The binder covered a mostly helical surface of its target, a PH domain-containing protein from Microbacteriaceae. On this surface, small glycine and alanine residues lay among methionines and charged side chains, many of them glutamates. The binder was a nanobody of 120 residues, numbered here sequentially rather than by an antibody scheme.

Target sequence: MKNTDEINEWLSELKSERKSLVTKQMVLGNTGAMGALTWVLDTKADDEAVRLKINELEVKRNESMADEMAGVGYGAMIEALKWVLRPQ

Starting nanobody: QVQLQESGGGLVQAGGSLRLSCAASGSIRFIWNAGWYRQAPGKQRELVAAITDTGITKYANSVKGRFTISRDNAANTVYLQMNSLKPEDTAVYYCNVIVILRGGLFASYWGQGTQVTVSS

The two are predicted to dock like this:
Amino acid sequence: MKNTDEINEWLSELKSERKSLVTKQMVLGNTGAMGALTWVLDTKADDEAVRLKINELEVKRNESMADEMAGVGYGAMIEALKWVLRPQ
Amino acid sequence: QVQLQESGGGLVQAGGSLRLSCAASGSIRFIWNAGWYRQAPGKQRELVAAITDTGITKYANSVKGRFTISRDNAANTVYLQMNSLKPEDTAVYYCNVIVILRGGLFASYWGQGTQVTVSS
Repeated sequence: MKNTDEINEWLSELKSERKSLVTKQMVLGNTGAMGALTWVLDTKADDEAVRLKINELEVKRNESMADEMAGVGYGAMIEALKWVLRPQ
Repeated sequence: QVQLQESGGGLVQAGGSLRLSCAASGSIRFIWNAGWYRQAPGKQRELVAAITDTGITKYANSVKGRFTISRDNAANTVYLQMNSLKPEDTAVYYCNVIVILRGGLFASYWGQGTQVTVSS
């Protein structure tokens, strides 16, 4: 799992990039990634908690496949959490 | 900077088949989600079929068993095989892709639409 310093580094990059985003979809994706990383830090989620959250979000993604914006948001959250699970 | 090229629409008799293609080009890392939507005159745009990056699919009840969505990730292309076509399938069909761009951002793009007309 990524450590707190690595997660905070990416959060800082996401905050910096936000000013240059030009579409609502890009802003939503940025918000989703930041929200997922913030949740990991705030809840001190371990590996199991992150895996369970990914599964929960995958269910929501599959239930909302007709909703373009939900797909962007859930996609960004899920991919951020998968990155957190990768080895240091 | 993503471009979508839709093709494969046209006029076909009831019971016939068509295959729609949607090719994505530009600064794409990969397609996260893809879908085909349709809009008939006087109706709202509706989902026809969707596919995830892991191959999970969803179909409208009216097309289930007749239509198949698929994807070629190496070509960044999404397909809709439409079999046993009916006059009520007549609509403009739109491709939608949700992509991860190079640089990690998520974005959504729509095709220009392709007309499908099914005559009785």

All structures and binding effects described here were predicted by computation, not measured in a laboratory. Each trial made one or more replacements in the running best, initially the starting nanobody, and was compared with it.

## Trial 1: I56G

I56G removed a CDR2 side chain that rested against target N62. Predicted affinity decreased, and the variant could not be placed reliably on the target. Glycine probably gave up useful packing while making the loop more flexible.

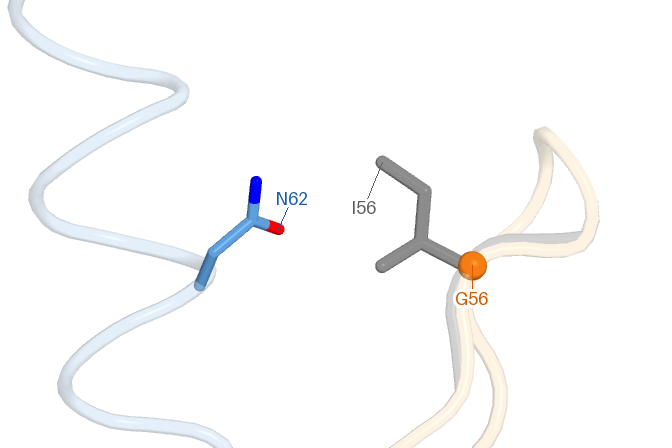
I56G near target N62, overlaid on the earlier pose, with old side chains gray, new ones orange and target residues blue in all close-ups. Dashes in these pictures mark polar contacts in a single prediction; the text follows the consensus of the predictions, so the two can differ.

## Trial 2: S108N

In CDR3, S108 lay against target Q25 and E68 and hydrogen-bonded to E68. S108N was expected to reduce affinity greatly. No dependable binding geometry emerged, perhaps because the larger amide did not fit the space available to serine.

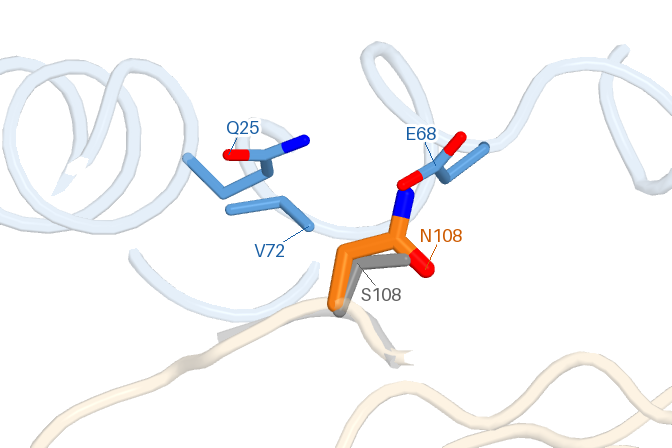
S108N overlaid on the earlier pose, with target Q25, E68 and V72.

## Trial 3: A107G

A107G deleted a CDR3 methyl group that only grazed target M26. The variant was inferior by the score, and its position was uncertain. So faint a contact hardly explained the loss; glycine may instead have loosened the loop.

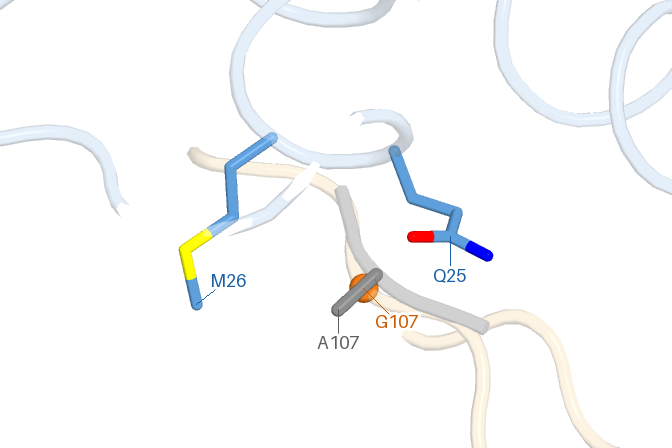
A107G beside target Q25 and M26.

## Trial 4: F30R

F30R changed a CDR1 residue that had no lasting contact with the target. The replacement was expected to enhance affinity and joined the running best. R30 formed a salt bridge with target E79, so the gain probably came from exchanging an unengaged ring for a long, positive side chain able to reach the carboxylate.

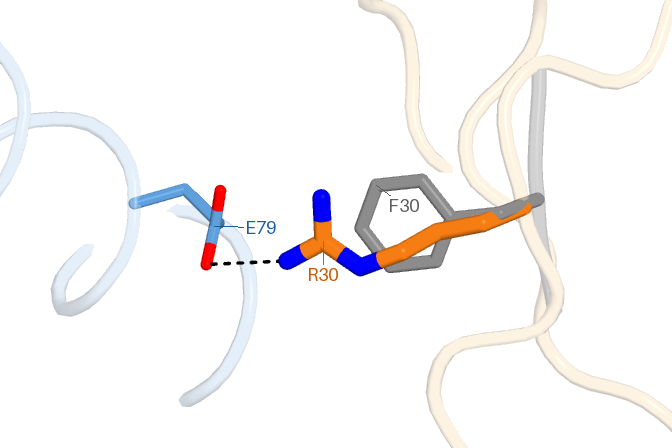
F30R with target E79.

## Trial 5: I98K

CDR3 residue I98 sat on target E68, G71 and V72. With I98K, predicted affinity fell sharply and no convincing complex was found. Although a glutamate was nearby, this patch likely needed nonpolar cover, and burying a lysine charge against glycine and valine would be costly.

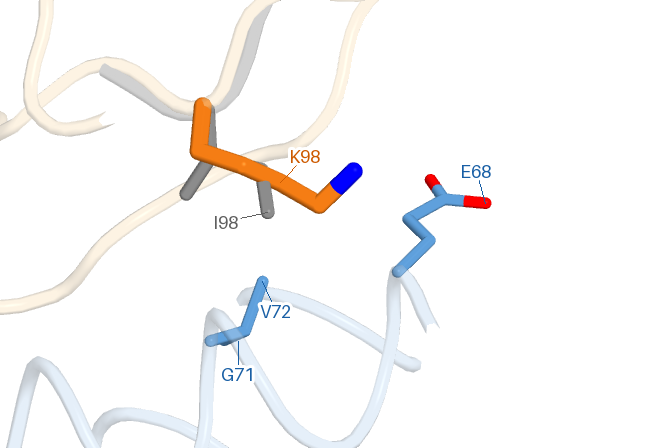
I98K overlaid on the earlier pose, with target E68, G71 and V72.

## Trial 6: R30Y

R30Y replaced the arginine paired with target E79. It was expected to hurt binding, so R30 stayed. Tyrosine still reached E79, but through a neutral hydrogen bond. Together with the original phenylalanine, this suggested that positive charge was what made position 30 useful.

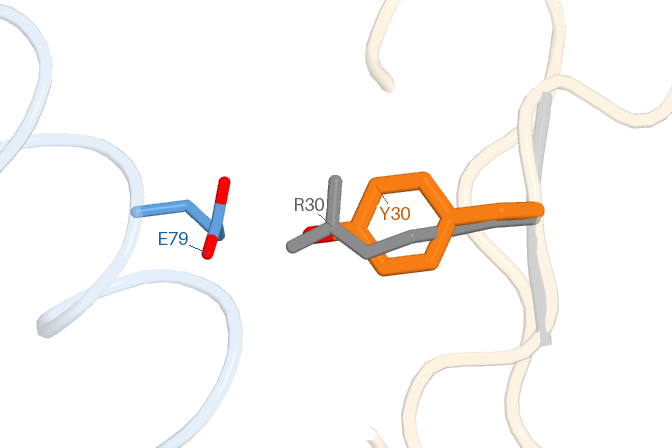
R30Y with target E79.

## Trial 7: S108A

S108A removed the hydroxyl from the serine that contacted target Q25 and hydrogen-bonded to E68. Predicted affinity was essentially unchanged, and serine was retained. Alanine still touched E68, and binder N96 gained a hydrogen bond to that glutamate, while binder W110 lost its packing there. Given the asparagine result, small size seemed more important than the hydroxyl, whose loss N96 may have offset.

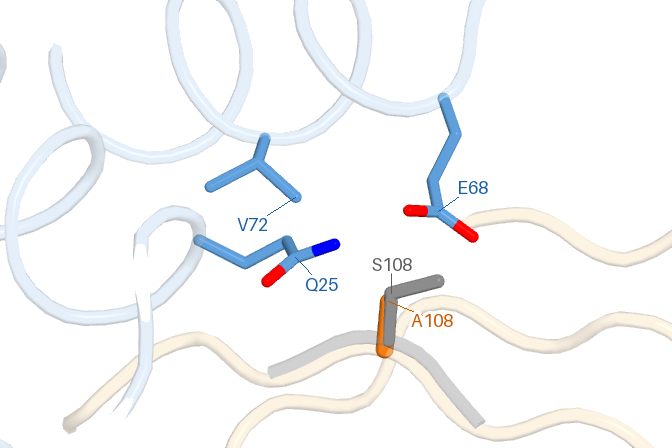
S108A with target Q25, E68 and V72.

## Trial 8: F106W

F106W enlarged a CDR3 ring that lay across target V72, G75, A76 and E79. Predicted affinity increased greatly, and the variant became the running best. Tryptophan kept those contacts and extended to target G29, although binder W110 no longer packed against E68. Glycine and alanine leave room on a helix surface, and the broader ring probably filled that room more completely.

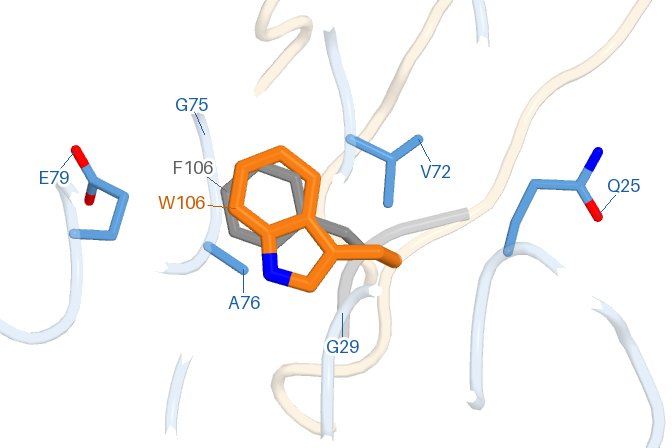
F106W with target Q25, G29, V72, G75, A76 and E79.

## Trial 9: W32H+K58N+I98V

This trial altered all three CDRs. Binder W32 packed against target R61, G75, I78 and E79, with hydrogen bonds from its backbone to R61 and from its side chain to the G71 backbone. Binder K58 lay on M65, and I98 on E68 and G71. The combination was far inferior by the score and gave no reliable complex. Every replacement shortened a packing side chain, but their separate effects could not be distinguished.

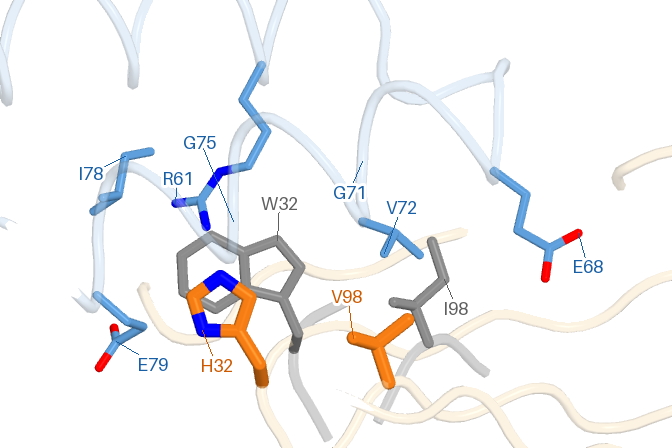
W32H and I98V with target R61, E68, G71, V72, G75, I78 and E79.

## Trial 10: W32N

W32N alone exchanged the CDR1 tryptophan, which spanned target R61, G71, G75, I78 and E79, for a small amide. It was expected to hurt binding severely, and its placement was unresolved. In this design, apparently, nothing made up for the lost ring.

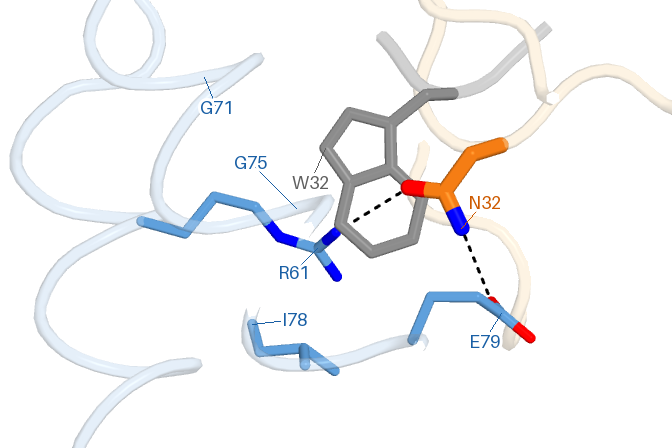
W32N with target R61, G71, G75, I78 and E79.

## Trial 11: N33Q

N33Q lengthened a CDR1 side chain that hydrogen-bonded to target R61. The variant was about level by the score and was not adopted. Glutamine instead packed against target M65 and hydrogen-bonded to its backbone, while binder W110 regained packing and a hydrogen bond with E68. One set of contacts seemed to substitute for another.

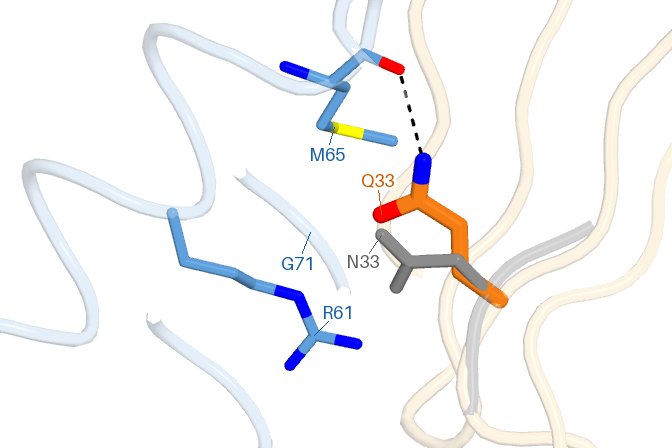
N33Q with target R61, M65 and G71.

## Trial 12: T52W

CDR2 residue T52 nestled against target R61 and M65. T52W was expected to reduce affinity drastically, and no trustworthy arrangement was obtained. Tryptophan was probably too bulky for a site that accommodated a compact, branched side chain.

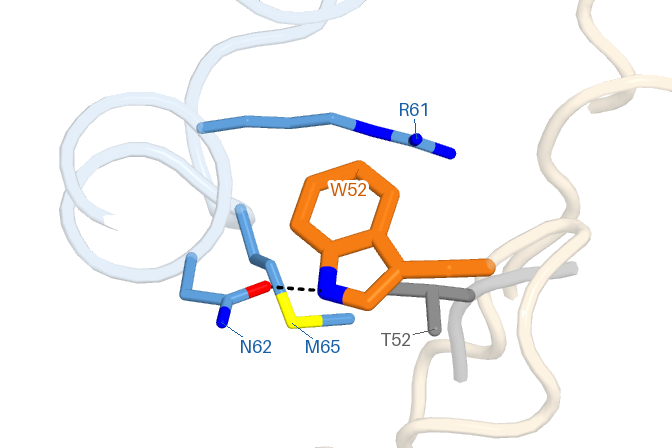
T52W with target R61, N62 and M65.

## Trial 13: W32V+N96K+S108D

These replacements affected binder W32, with its contacts at target R61 and from G71 to E79; N96, which brushed E68; and S108, which touched Q25 and hydrogen-bonded to E68. Predicted affinity dropped steeply, leaving the binding mode undefined. Loss of the ring and repulsion between the new aspartate and E68 were plausible causes, but no single replacement could be blamed.

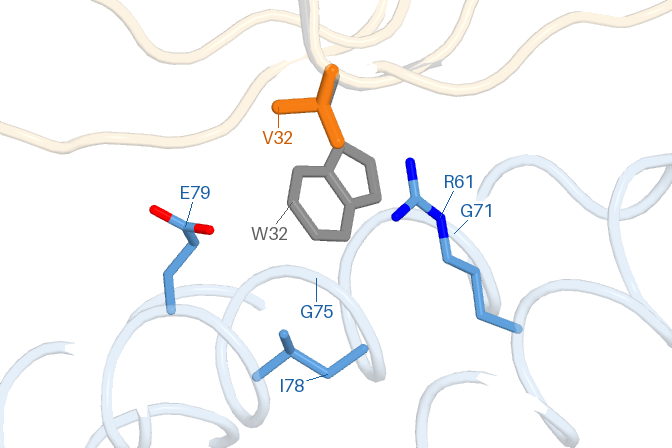
W32V overlaid on the earlier pose, with target R61, G71, G75, I78 and E79.

## Trial 14: W32N+T52V+G103R

Beforehand, binder W32 covered target R61, G75, I78 and E79 and bonded to G71, T52 touched R61 and M65, and CDR3 residue G103 had no consistent partner. The combination was superior by the score and became the running best.

R103 lay against target W10 and formed a salt bridge with E13. V52 preserved the threonine's contacts, whereas N32 only skimmed R61, G75 and E79. Elsewhere, binder W110 regained packing on E68, but binder N33 lost its bond to R61, L105 left target L21, and R29 approached the like-charged target R86.

Because W32N alone had been so damaging in the predictions, its companions presumably compensated. The new arginine contacts offered an explanation, but neither G103R nor T52V was tested alone.

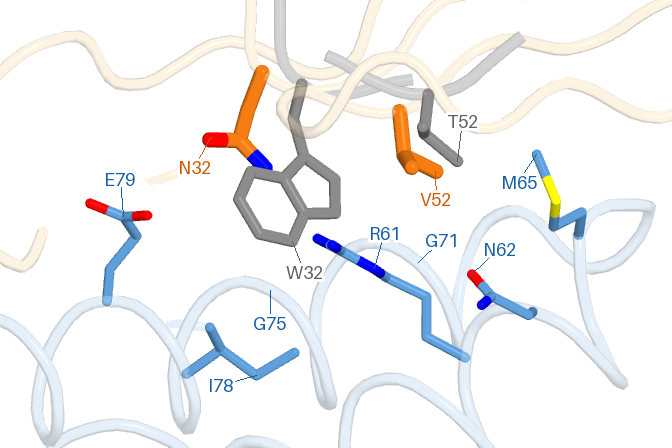
W32N and T52V with target R61, N62, M65, G71, G75, I78 and E79.

## Trial 15: T54R+K58F+I100D

Binder T54 lightly touched target E58 and R61, K58 rested on M65, and I100 packed against E79. Replacing them together was expected to hurt binding badly, and the complex could not be modelled with confidence. Aspartate near E79 and arginine near R61 could each have caused repulsion, though the individual contributions remained unknown.

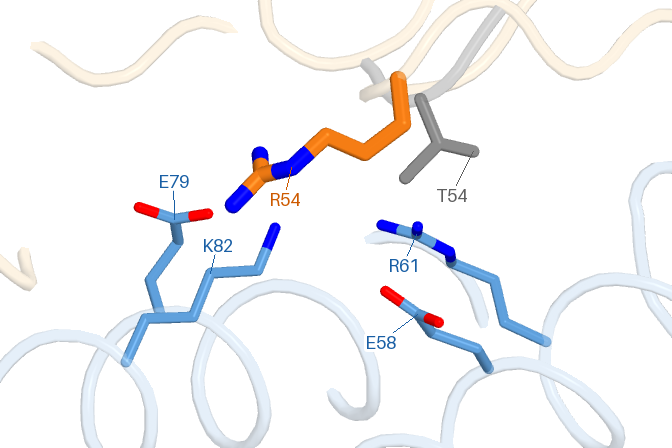
T54R overlaid on the earlier pose, with target E58, R61, E79 and K82.

## Trial 16: A50V

A50V added bulk to a CDR2 residue in contact with target M65. Predicted affinity decreased. Valine still touched M65, and binder I56 now did too, but binder V52 lost contact with R61. The larger side chain may have nudged CDR2 out of its preferred fit.

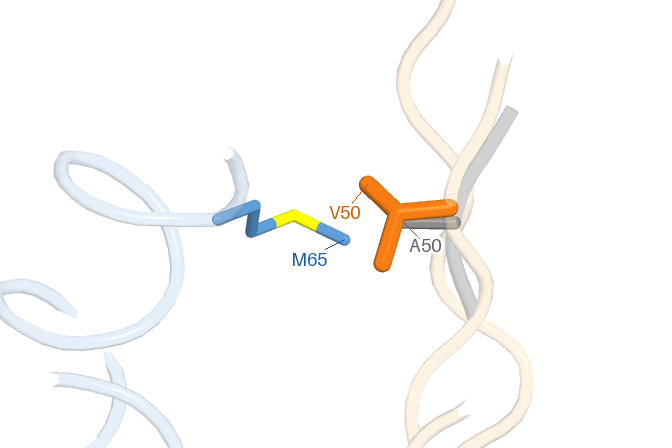
A50V with target M65.

## Trial 17: G104L

CDR3 residue G104 made only glancing contact with target W10, L14, G29 and N30. G104L was far inferior by the score. Leucine nevertheless packed against target W10, L14, A33, E79 and A80, and binder A107 settled onto M26 as L105 lost it. Binder R29 also moved away from R86. These contacts did not account for the large loss; the loop may have needed the compactness or backbone freedom of glycine.

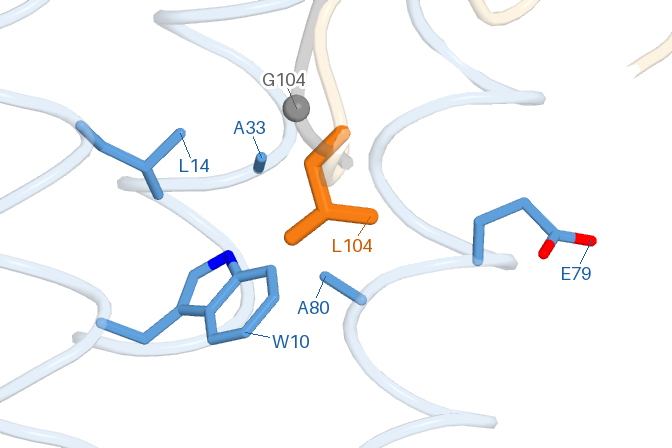
G104L with target W10, L14, A33, E79 and A80.

## Trial 18: A107F

A107F placed a ring where alanine had only brushed target M26. The replacement was expected to reduce affinity. Phenylalanine packed against target T23 and M26, and binder D53 no longer sat close to the like-charged E79, so the contacts gave no clear reason. With glycine also inferior, alanine perhaps best supported the shape of CDR3.

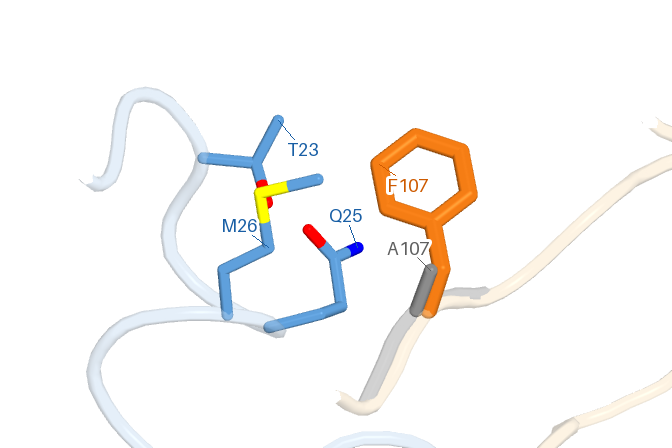
A107F with target T23, Q25 and M26.

## The final design

The best design overall came from trial 14 and carried F30R+W32N+T52V+G103R+F106W. It was far superior to the start by the score, and its interface was modelled with confidence.

Final nanobody: QVQLQESGGGLVQAGGSLRLSCAASGSIRRINNAGWYRQAPGKQRELVAAIVDTGITKYANSVKGRFTISRDNAANTVYLQMNSLKPEDTAVYYCNVIVILRRGLWASYWGQGTQVTVSS

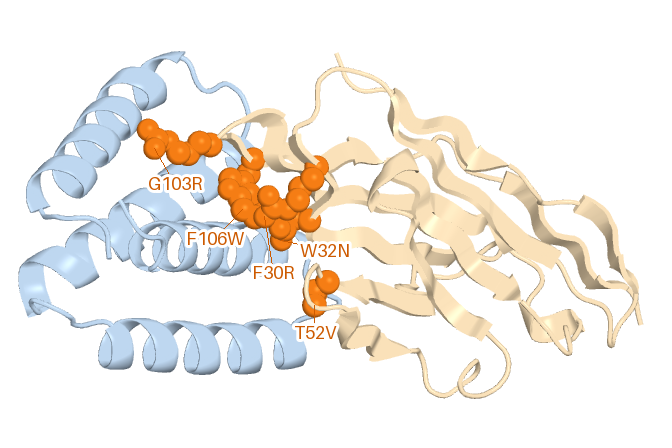
The final complex, with the target pale blue, the binder pale orange and the side chains that differ from the start as orange spheres.

## What the target wanted

The predictions favored nonpolar cover over target G29, G71, V72, G75 and A76, supplied by a broad tryptophan at binder position 106 and isoleucine at 98. Around target R61, N62 and M65, they favored compact residues at binder positions 50 and 52, with I56 and K58 providing further packing.

Complementary charges surrounded these patches. Binder R30 paired with target E79, R102 with E17, R103 with E13, and D53 with R61 and K82. Of these pairings, only that of R30 was tested in isolation.

The predictions also favored glycine at binder position 104, alanine at 107, and serine or alanine at 108. They argued against lysine at 98, glycine at 56, added bulk at 50 or 52, and removing W32 without compensating changes. Extra contacts at 104 and 107 accompanied lower predicted affinity, so enlarging a side chain appeared useful only where the target and the loop could accommodate it.